The target was an EfeO-type cupredoxin-like domain-containing protein from a Kofleriaceae bacterium: MRCELLAIAVALALVGCEKKADKPAAPPPPAAPTVAADGTRSIPINVNDEGFDPAKITARPGEKLELVFTRRTKSACGAQVKVADGPVKELAIGEPVTIAITAPPSGQIAFACGMDMMTGVVVVN

The starting binder was a nanobody of 113 residues: QVQLQESGGGLVQPGGSLRLSCAASGTDISDNLMGWYRQAPGKERELVASIFSSGSPSYAESVEGRFTISRDNVKNTLYLQMNSLKPEDTAMYYCRDGIDGSWGQGTQVTVSS

Predicted complex (target, then binder):
């Protein structure tokens, strides 16, 4: 009787050691890029728990792009996005926000979440 | 009620080292995006290091190779190892929880001969 109670207590301790967290589902991939009538590429970007997806975008010098941010994360870091020195844009979960840019002649443009902990780049090739 | 308490700051000579700690309560930092920020006198608060739930770190260019962010999930504590300290690293250092945006109280680091 007493040994069975100890075994039950040990079993409960082992059950208590099992993590309750299921493996997080892989975040959905971003939608495919599209091209507007004027040739502007529209690049969907998910804002996920582990950062931007994609986090690196290549562009030609002078290319016009639309960066379309969709927030997937509940973290407060993902509540805002900024591109280069531009204004901060608020992100509601699931609501796409478009930021238009023109790629510089060379170098890169950075983008980040409101807390700067998530970063990405548009690299000119 | 997330509470973050920094410690480990102090006065150090150039080239010296310090290890900052951020003890967390009211949240489990093991699954959190976490960051260390600093604010020098007369300057804006800036991110110096972050760590994702995966353990992937990121660093500001000014500290890359000198600072290391880490955490101990058992102690629920975030760390910043600061090596090769420079006078430019003098600032109040803050930890921040990326999930709800809570800040710690700060710990002063002064690098001076």
């Amino acid at each position: 009787m007493r040994c069975e109670l100890l075994a039950i207590a040990v079993a409960l301790a082992l059950v208590g050691c099992e993590k309750k967290a299921d493996k997080p589902a892989a975040p959905p991939p971003p939608a495919a890029p599209t091209v507007a009538a004027d040739g502007t590429r529209s690049i969907p970007i998910n804002v996920n728990d582990e950062g931007f997806d994609p986090a690196k975008i290549t562009a030609r010098p002078g290319e016009k792009l639309e960066l379309v941010f969709t927030r997937r994360t509940k973290s407060a870091c993902g509540a805002q996005v900024k591109v280069a020195d531009g204004p901060v844009k608020e992100l509601a979960i699931g609501e796409p926000v478009t930021i238009a840019i023109t790629a510089p002649p060379s170098g890169q443009i950075a983008f980040a979440c409101g807390m700067d902990m998530m970063t990405g780049v548009v690299v000119v090739n | 009620q997330v509470q973050l308490q920094e410690s480990g700051g102090g006065l150090v000579q150039p080239g010296g080292s310090l290890r900052l700690s951020c003890a967390a309560s009211g949240t489990d930092i093991s699954d959190n995006l976490m960051g260390w920020y600093r604010q020098a006198p007369g300057k804006e608060r800036e991110l110096v290091a972050s760590i994702f739930s995966s353990g992937s770190p990121s660093y500001a260019e000014s500290v890359e190779g000198r600072f290391t962010i880490s955490r101990d999930n058992v102690k629920n504590t975030l760390y910043l190892q600061m090596n090769s300290l420079k006078p430019e690293d003098t600032a109040m250092y803050y930890c921040r929880d990326g999930i709800d945006g809570s800040w710690g109280q700060g710990t002063q680091v002064t690098v001076s001969s």

The site combined a helical stretch of the target, Ala76 and Cys77, with loop residues Asp49 to Gly51, Ser75, and Met115 to Met118. Numbering runs sequentially along each chain and follows no antibody scheme.

The target's Met117 lay among the binder's Leu33, Tyr37, Leu47, Ser50 and Arg96. In the binder's CDR2 loop, Phe52 rested against target Glu50 and Met118, while Ser53 and Ser54 hydrogen-bonded to Glu50. In CDR3, Gly98 and Ile99 made backbone hydrogen bonds to the target's helical stretch.

Every structure, and every gain, loss or tie reported here, was computed rather than measured. Each variant was made from the best design so far, called the parent.

## Variant 1: positions 35, 97 and 98

Changing glycine 35 to threonine, aspartate 97 to glutamate and glycine 98 to asparagine hurt predicted binding badly. No reliable pose emerged. In the parent, Gly35 grazed target Met117, Asp97 grazed Met115, and Gly98 bonded to the backbone of Ala76 and Cys77. Every edit added bulk, so crowding was plausible, but none could be singled out.

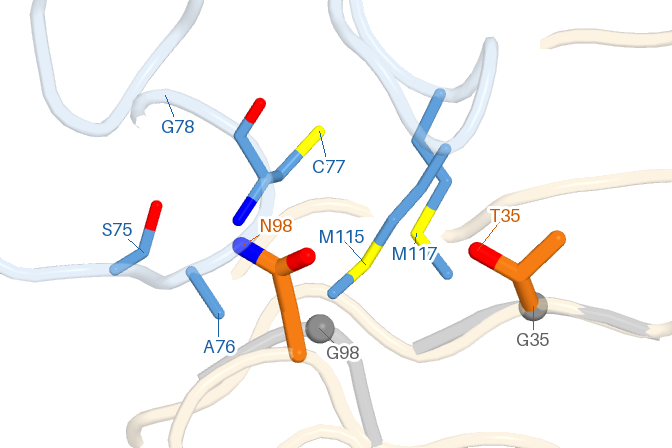
Glycine 98 to asparagine and glycine 35 to threonine, overlaid on the parent's pose near target Cys77, Met115 and Met117, with old side chains gray, new ones orange and target residues blue. In every panel, a dashed line is a polar contact in that particular model; a bond that most other predictions lack is treated as absent in the text.

## Variant 2: positions 50, 54 and 96

With serine 50 to lysine, serine 54 to asparagine and arginine 96 to phenylalanine, the model saw a far worse binder and could not place it confidently. Ser50 and Arg96 had both touched target Met117, and Ser54 had bonded to Glu50. A long, charged lysine may have fitted poorly beside the methionine, though any of the edits could have contributed.

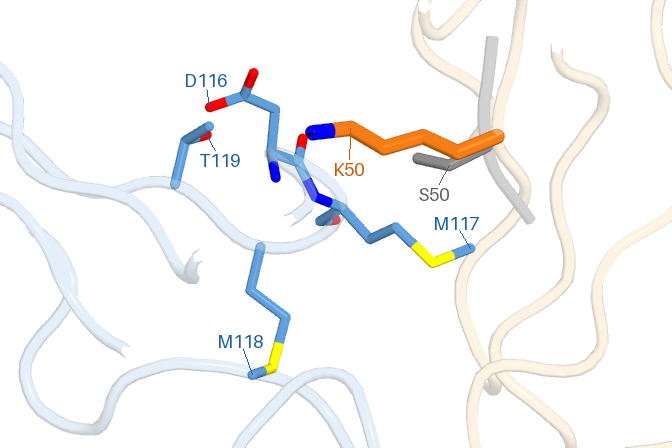
Serine 50 to lysine beside target Asp116, Met117 and Met118.

## Variant 3: position 101

After glycine 101 to leucine, predicted binding moved sharply downward. Gly101, in CDR3, had only skimmed target Ala76 and Met115, and the variant had no dependable pose. Leucine might seem a natural partner for those nonpolar residues, and the contacts did not explain the loss.

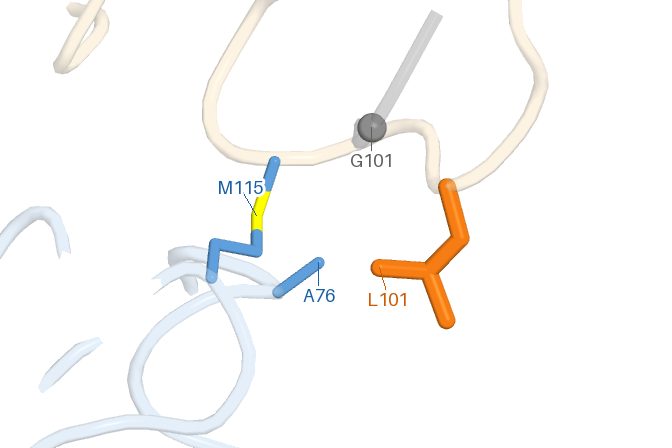
Glycine 101 to leucine near target Ala76 and Met115.

## Variant 4: positions 52, 96 and 98

Together, phenylalanine 52 to proline, arginine 96 to valine and glycine 98 to glutamate greatly hurt modelled binding. The docking became uncertain. The edits removed the ring that covered target Met118, shortened the side chain along Met115 and Met117, and put a charge where the backbones met. Any of these could have been costly.

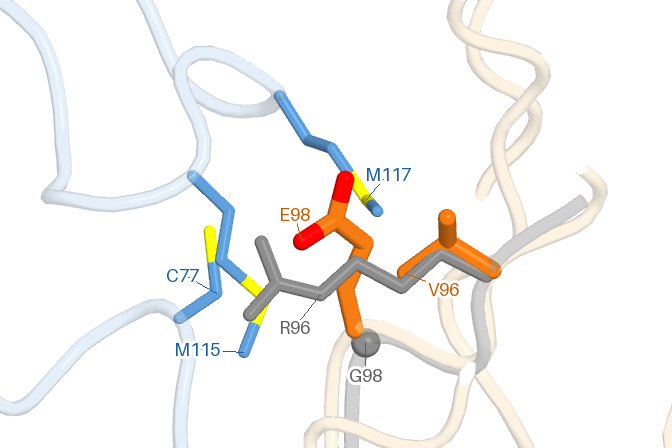
Glycine 98 to glutamate and arginine 96 to valine on the parent's pose, near target Cys77, Met115 and Met117.

## Variant 5: position 98

The glycine 98 to arginine variant looked like a much worse binder in the prediction, with no convincing pose. Gly98 had bonded directly to the backbone of target Ala76 and Cys77. Glycine permits close approaches and backbone angles that other residues disfavor, and this contact probably needed one or both.

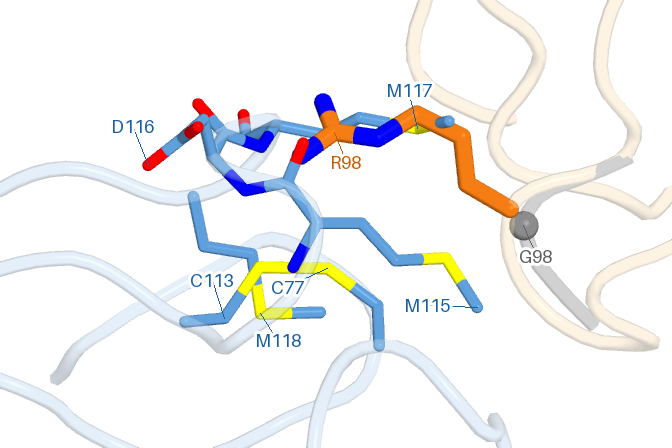
Glycine 98 to arginine on the parent's pose, near target Cys77, Met115 and Met117.

## Variant 6: position 35

Per the model, glycine 35 to tyrosine sent binding steeply down and left the complex unresolved. Gly35 sat at the end of CDR1, just within reach of target Met117. The space above it was probably needed by the methionine, leaving nowhere for a ring.

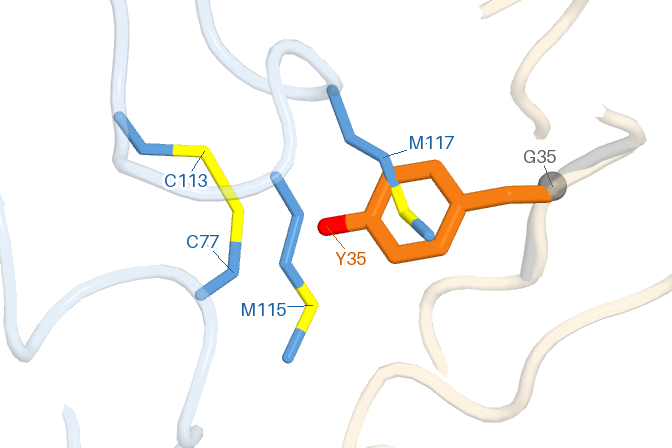
Glycine 35 to tyrosine on the parent's pose, beside target Met115 and Met117.

## Variant 7: positions 33, 96 and 100

Editing leucine 33 to arginine, arginine 96 to lysine and aspartate 100 to serine hurt computed binding severely. No pose could be trusted. Leu33 had nestled against target Cys77, Met117 and Met118, a greasy patch unlikely to welcome a charge. That made it a suspect, but Arg96 had also lined the methionines, and Asp100 had brushed Ala76.

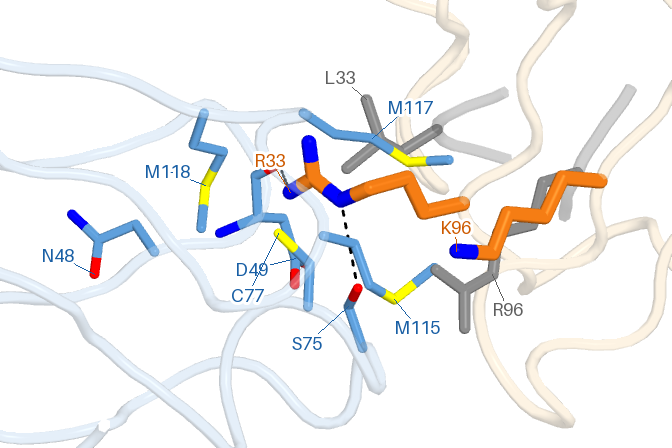
Leucine 33 to arginine and arginine 96 to lysine near target Cys77, Met115, Met117 and Met118.

## Variant 8: position 35

The glycine 35 to aspartate variant was predicted to be a far worse binder than the parent, again without a settled pose. Aspartate is much smaller than tyrosine, yet it still added atoms beside target Met117. Burying its charge there may have compounded the crowding.

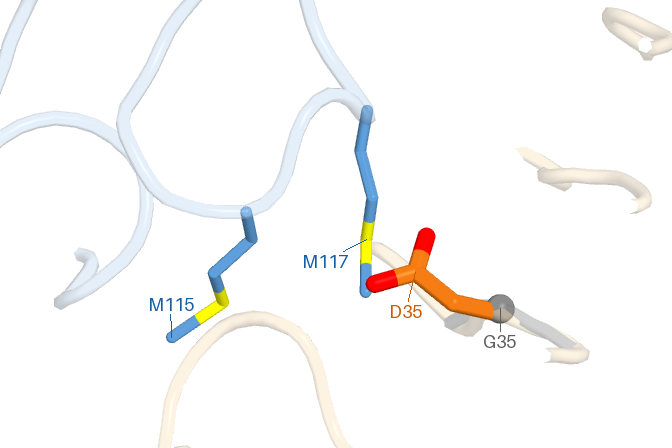
Glycine 35 to aspartate on the parent's pose, beside target Met115 and Met117.

## Variant 9: position 99

With isoleucine 99 to serine, predicted binding moved upward, and this variant became the parent. Ser99 gave up isoleucine's contact with target Ser75 but kept the backbone bond to Ala76. Meanwhile, the backbone of binder Gly98 gained a hydrogen bond to Ser75. A smaller, polar side chain may have let CDR3 settle better against this polar edge.

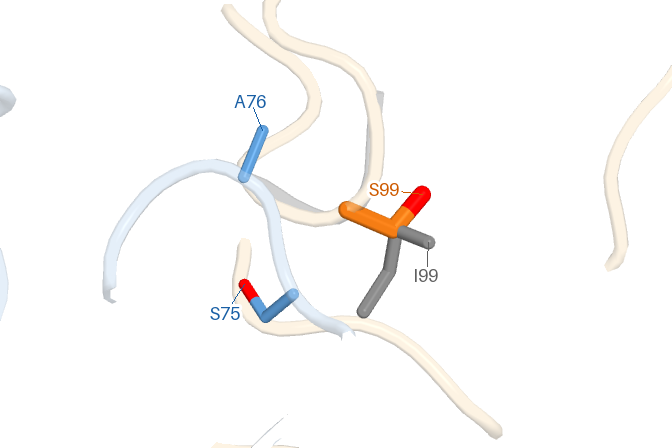
Isoleucine 99 to serine next to target Ser75 and Ala76.

## Variant 10: position 35

On the new parent, glycine 35 to glutamine hurt predicted binding heavily, and the model lost confidence in the pose. Aromatic, acidic and neutral polar side chains had now each fared badly in this spot beside target Met117. Lack of room was the simplest shared explanation.

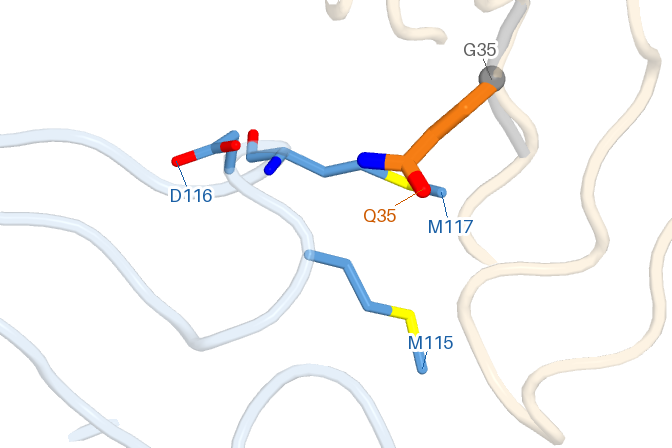
Glycine 35 to glutamine on the parent's pose, near target Met115, Asp116 and Met117.

## Variant 11: positions 50, 52 and 53

Combining serine 50 to glycine, phenylalanine 52 to glutamine and serine 53 to asparagine gave what the model rated a much worse binder. Gly50 lost its hold on target Met117. Phe52 had spanned Asp49, Glu50, Gly51 and Met118, whereas Gln52 merely skimmed Glu50. Asn53 made no hydrogen bond to Glu50, and the unedited Ser54 let go too, suggesting that the CDR2 contacts depended on one another.

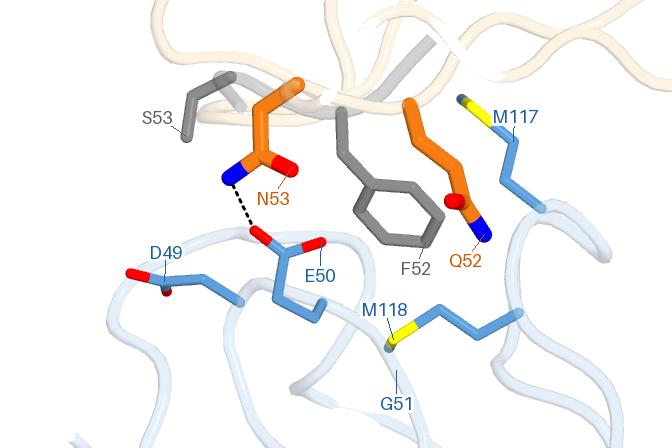
Phenylalanine 52 to glutamine and serine 53 to asparagine near target Asp49, Glu50, Gly51 and Met118.

## Variant 12: position 54

Modelled binding after serine 54 to threonine moved downward. Ser54 had held target Glu50 through both backbone and side chain, but Thr54 made only glancing contact. Threonine keeps the hydroxyl, so its extra methyl group probably disturbed the geometry needed to meet the carboxylate.

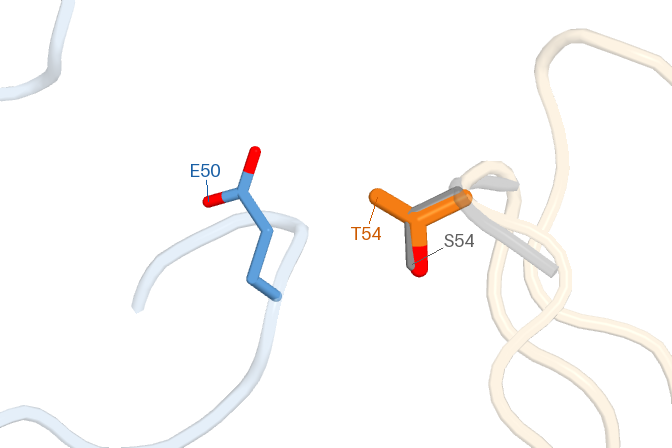
Serine 54 to threonine beside target Glu50.

## Variant 13: position 100

Changing aspartate 100 to serine neither helped nor hurt predicted binding appreciably, so the parent stayed. Both residues only brushed target Ala76, and the charge seemed to matter little. This also made the same edit an unlikely cause of the loss in variant 7.

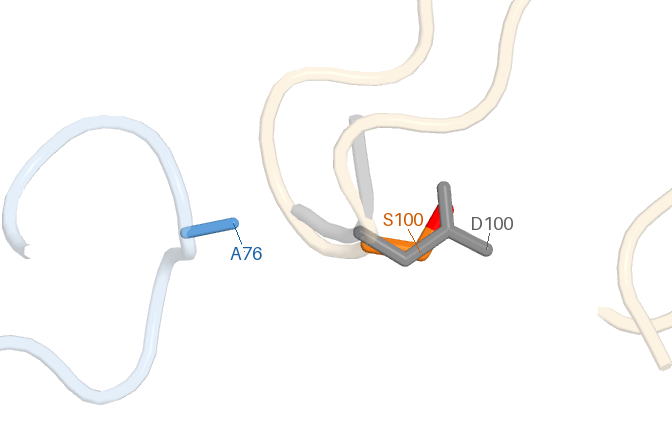
Aspartate 100 to serine near target Ala76.

## Variant 14: positions 52, 98 and 101

The variant carrying phenylalanine 52 to tryptophan, glycine 98 to serine and glycine 101 to tyrosine looked far worse in the model, which found no credible pose. It enlarged the ring against target Glu50 and Met118 and replaced the CDR3 glycines facing Ala76. Losing Gly98 was a plausible cause, given variant 5, but was not isolated here.

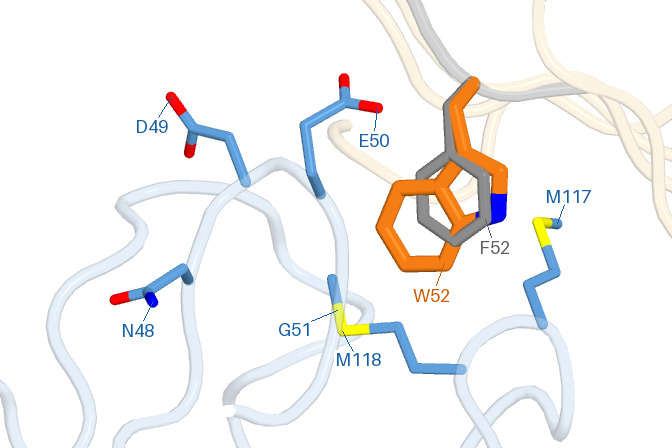
Phenylalanine 52 to tryptophan on the parent's pose, near target Asp49, Glu50, Gly51 and Met118.

## Variant 15: positions 31, 52 and 53

After aspartate 31 to leucine, phenylalanine 52 to tryptophan and serine 53 to aspartate, computed binding fell a long way and the placement was unclear. Asp31, in CDR1, had made no lasting target contact. Asp53 put a negative charge where serine had bonded to the acidic target Glu50, so repulsion was plausible, as was a poor fit for tryptophan.

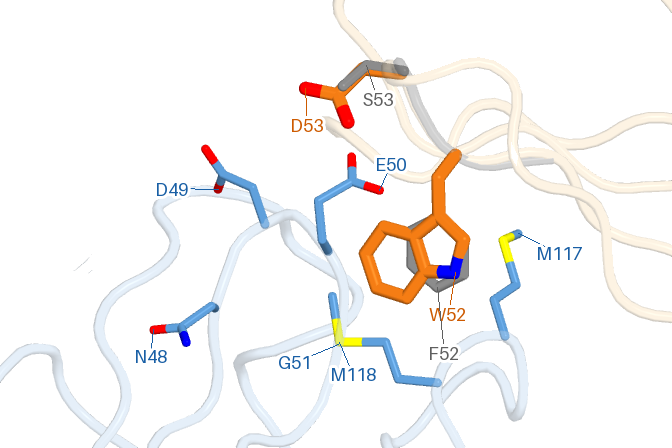
Phenylalanine 52 to tryptophan and serine 53 to aspartate on the parent's pose, near target Asp49, Glu50 and Met118.

## Variant 16: positions 54, 96 and 98

The edits serine 54 to asparagine, arginine 96 to histidine and glycine 98 to serine hurt predicted binding. The nanobody adopted a different pose. Asn54 left target Glu50 for target Asp53, His96 left the methionines and grazed target Val35, and Ser98 met target Pro33 and Arg41. These contacts belonged to another arrangement and said little about improving the original one.

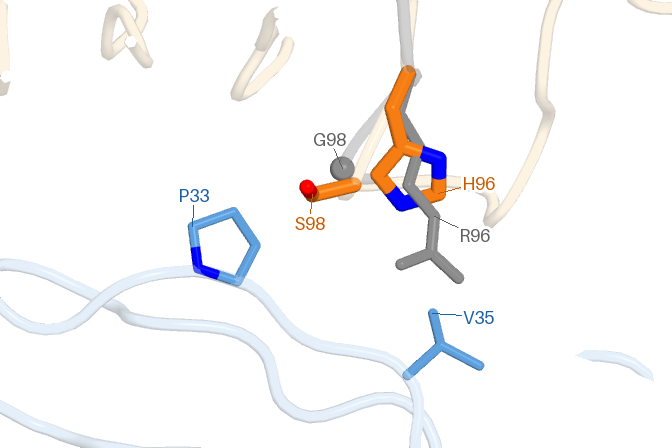
Glycine 98 to serine and arginine 96 to histidine near target Pro33 and Val35, with the parent laid onto the new pose.

## Variant 17: position 53

The serine 53 to tyrosine variant looked like a worse binder by prediction. Tyr53 leaned against target Asp49 but gave up serine's hydrogen bond to Glu50. Its hydroxyl sits much farther from the backbone, and the added surface contact apparently did not repay the lost bond.

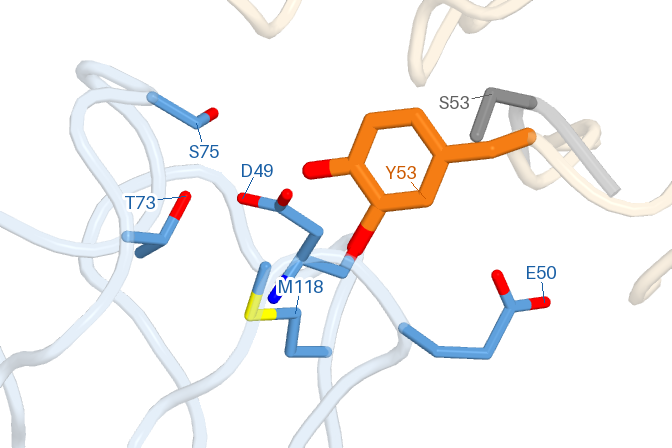
Serine 53 to tyrosine near target Asp49 and Glu50.

## Variant 18: positions 99, 100 and 101

Per the model, serine 99 to threonine, aspartate 100 to phenylalanine and glycine 101 to lysine drove binding far down, leaving no reliable pose. Ser99 had bonded to the backbone of target Ala76, while the other two had lain at the fringe of the site. The large new side chains may have reshaped CDR3, but the contacts could not show this.

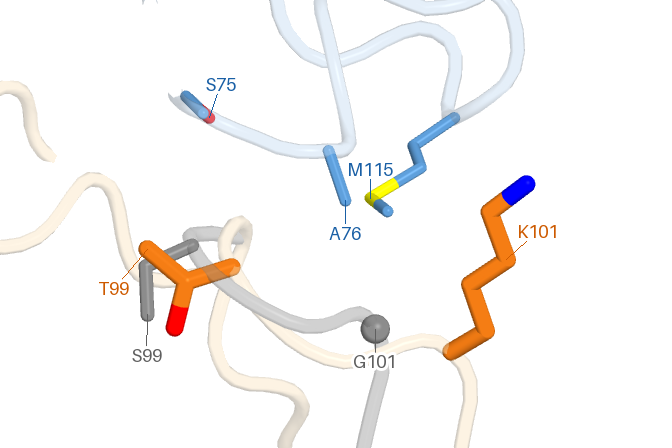
Serine 99 to threonine and glycine 101 to lysine on the parent's pose, near target Ser75, Ala76 and Met115.

## Variant 19: positions 50, 99 and 101

Together, serine 50 to alanine, serine 99 to threonine and glycine 101 to aspartate helped predicted binding, and all were kept. Ala50 stayed against target Met117, offering it a small nonpolar surface. Thr99 kept the backbone bond to Ala76 and regained contact with Ser75. Asp101 pressed against Ala76 and Met115, which glycine had only skimmed, so this position could accept a side chain. No single edit could be credited.

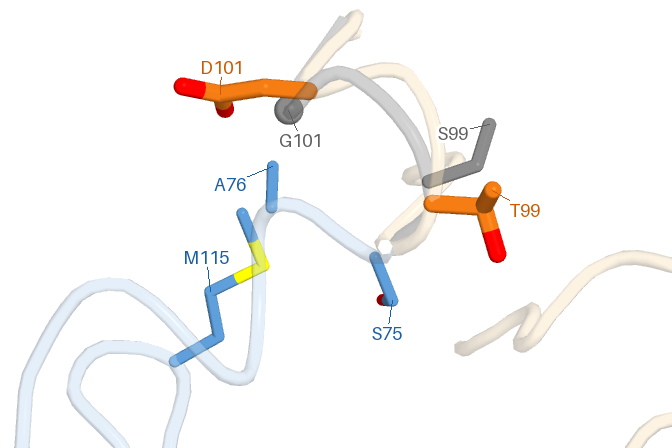
Serine 99 to threonine and glycine 101 to aspartate beside target Ser75, Ala76 and Met115.

## The final design

Variant 19 was the best design overall: QVQLQESGGGLVQPGGSLRLSCAASGTDISDNLMGWYRQAPGKERELVAAIFSSGSPSYAESVEGRFTISRDNVKNTLYLQMNSLKPEDTAMYYCRDGTDDSWGQGTQVTVSS

It differed from the start by serine 50 to alanine, isoleucine 99 to threonine (by way of serine) and glycine 101 to aspartate. It was predicted to bind far better than the starting nanobody, and its interface was modelled with confidence.

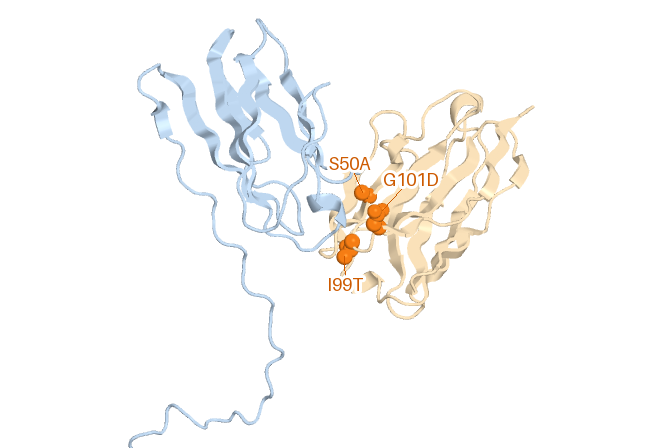
The final complex, with the target pale blue, the binder pale orange and the side chains that differ from the start as orange spheres.

## What this target wants

The predictions favored a close, largely nonpolar fit around target Met115, Met117 and Met118, supplied by binder Leu33, Tyr37, Leu47, Ala50, Phe52 and Arg96. Tyr37 also bonded to the backbone of Met115. These positions were edited only in combination or not at all, so their individual needs remained less certain.

The evidence was firmer for glycine at binder positions 35 and 98, which apparently left room for Met117 and let CDR3 meet the backbone of Ala76 and Cys77. At target Glu50, the predictions favored serines at binder positions 53 and 54, with their short reach to the carboxylate. Position 99 did best with a small polar residue, and position 100 accepted aspartate or serine. Aspartate at 101 appeared in the best design, whereas leucine there fared very badly.

The changes to avoid, by these predictions, were adding a side chain at 35 or 98, putting a bulky one at 101, and disturbing the hydrogen bonds to Glu50.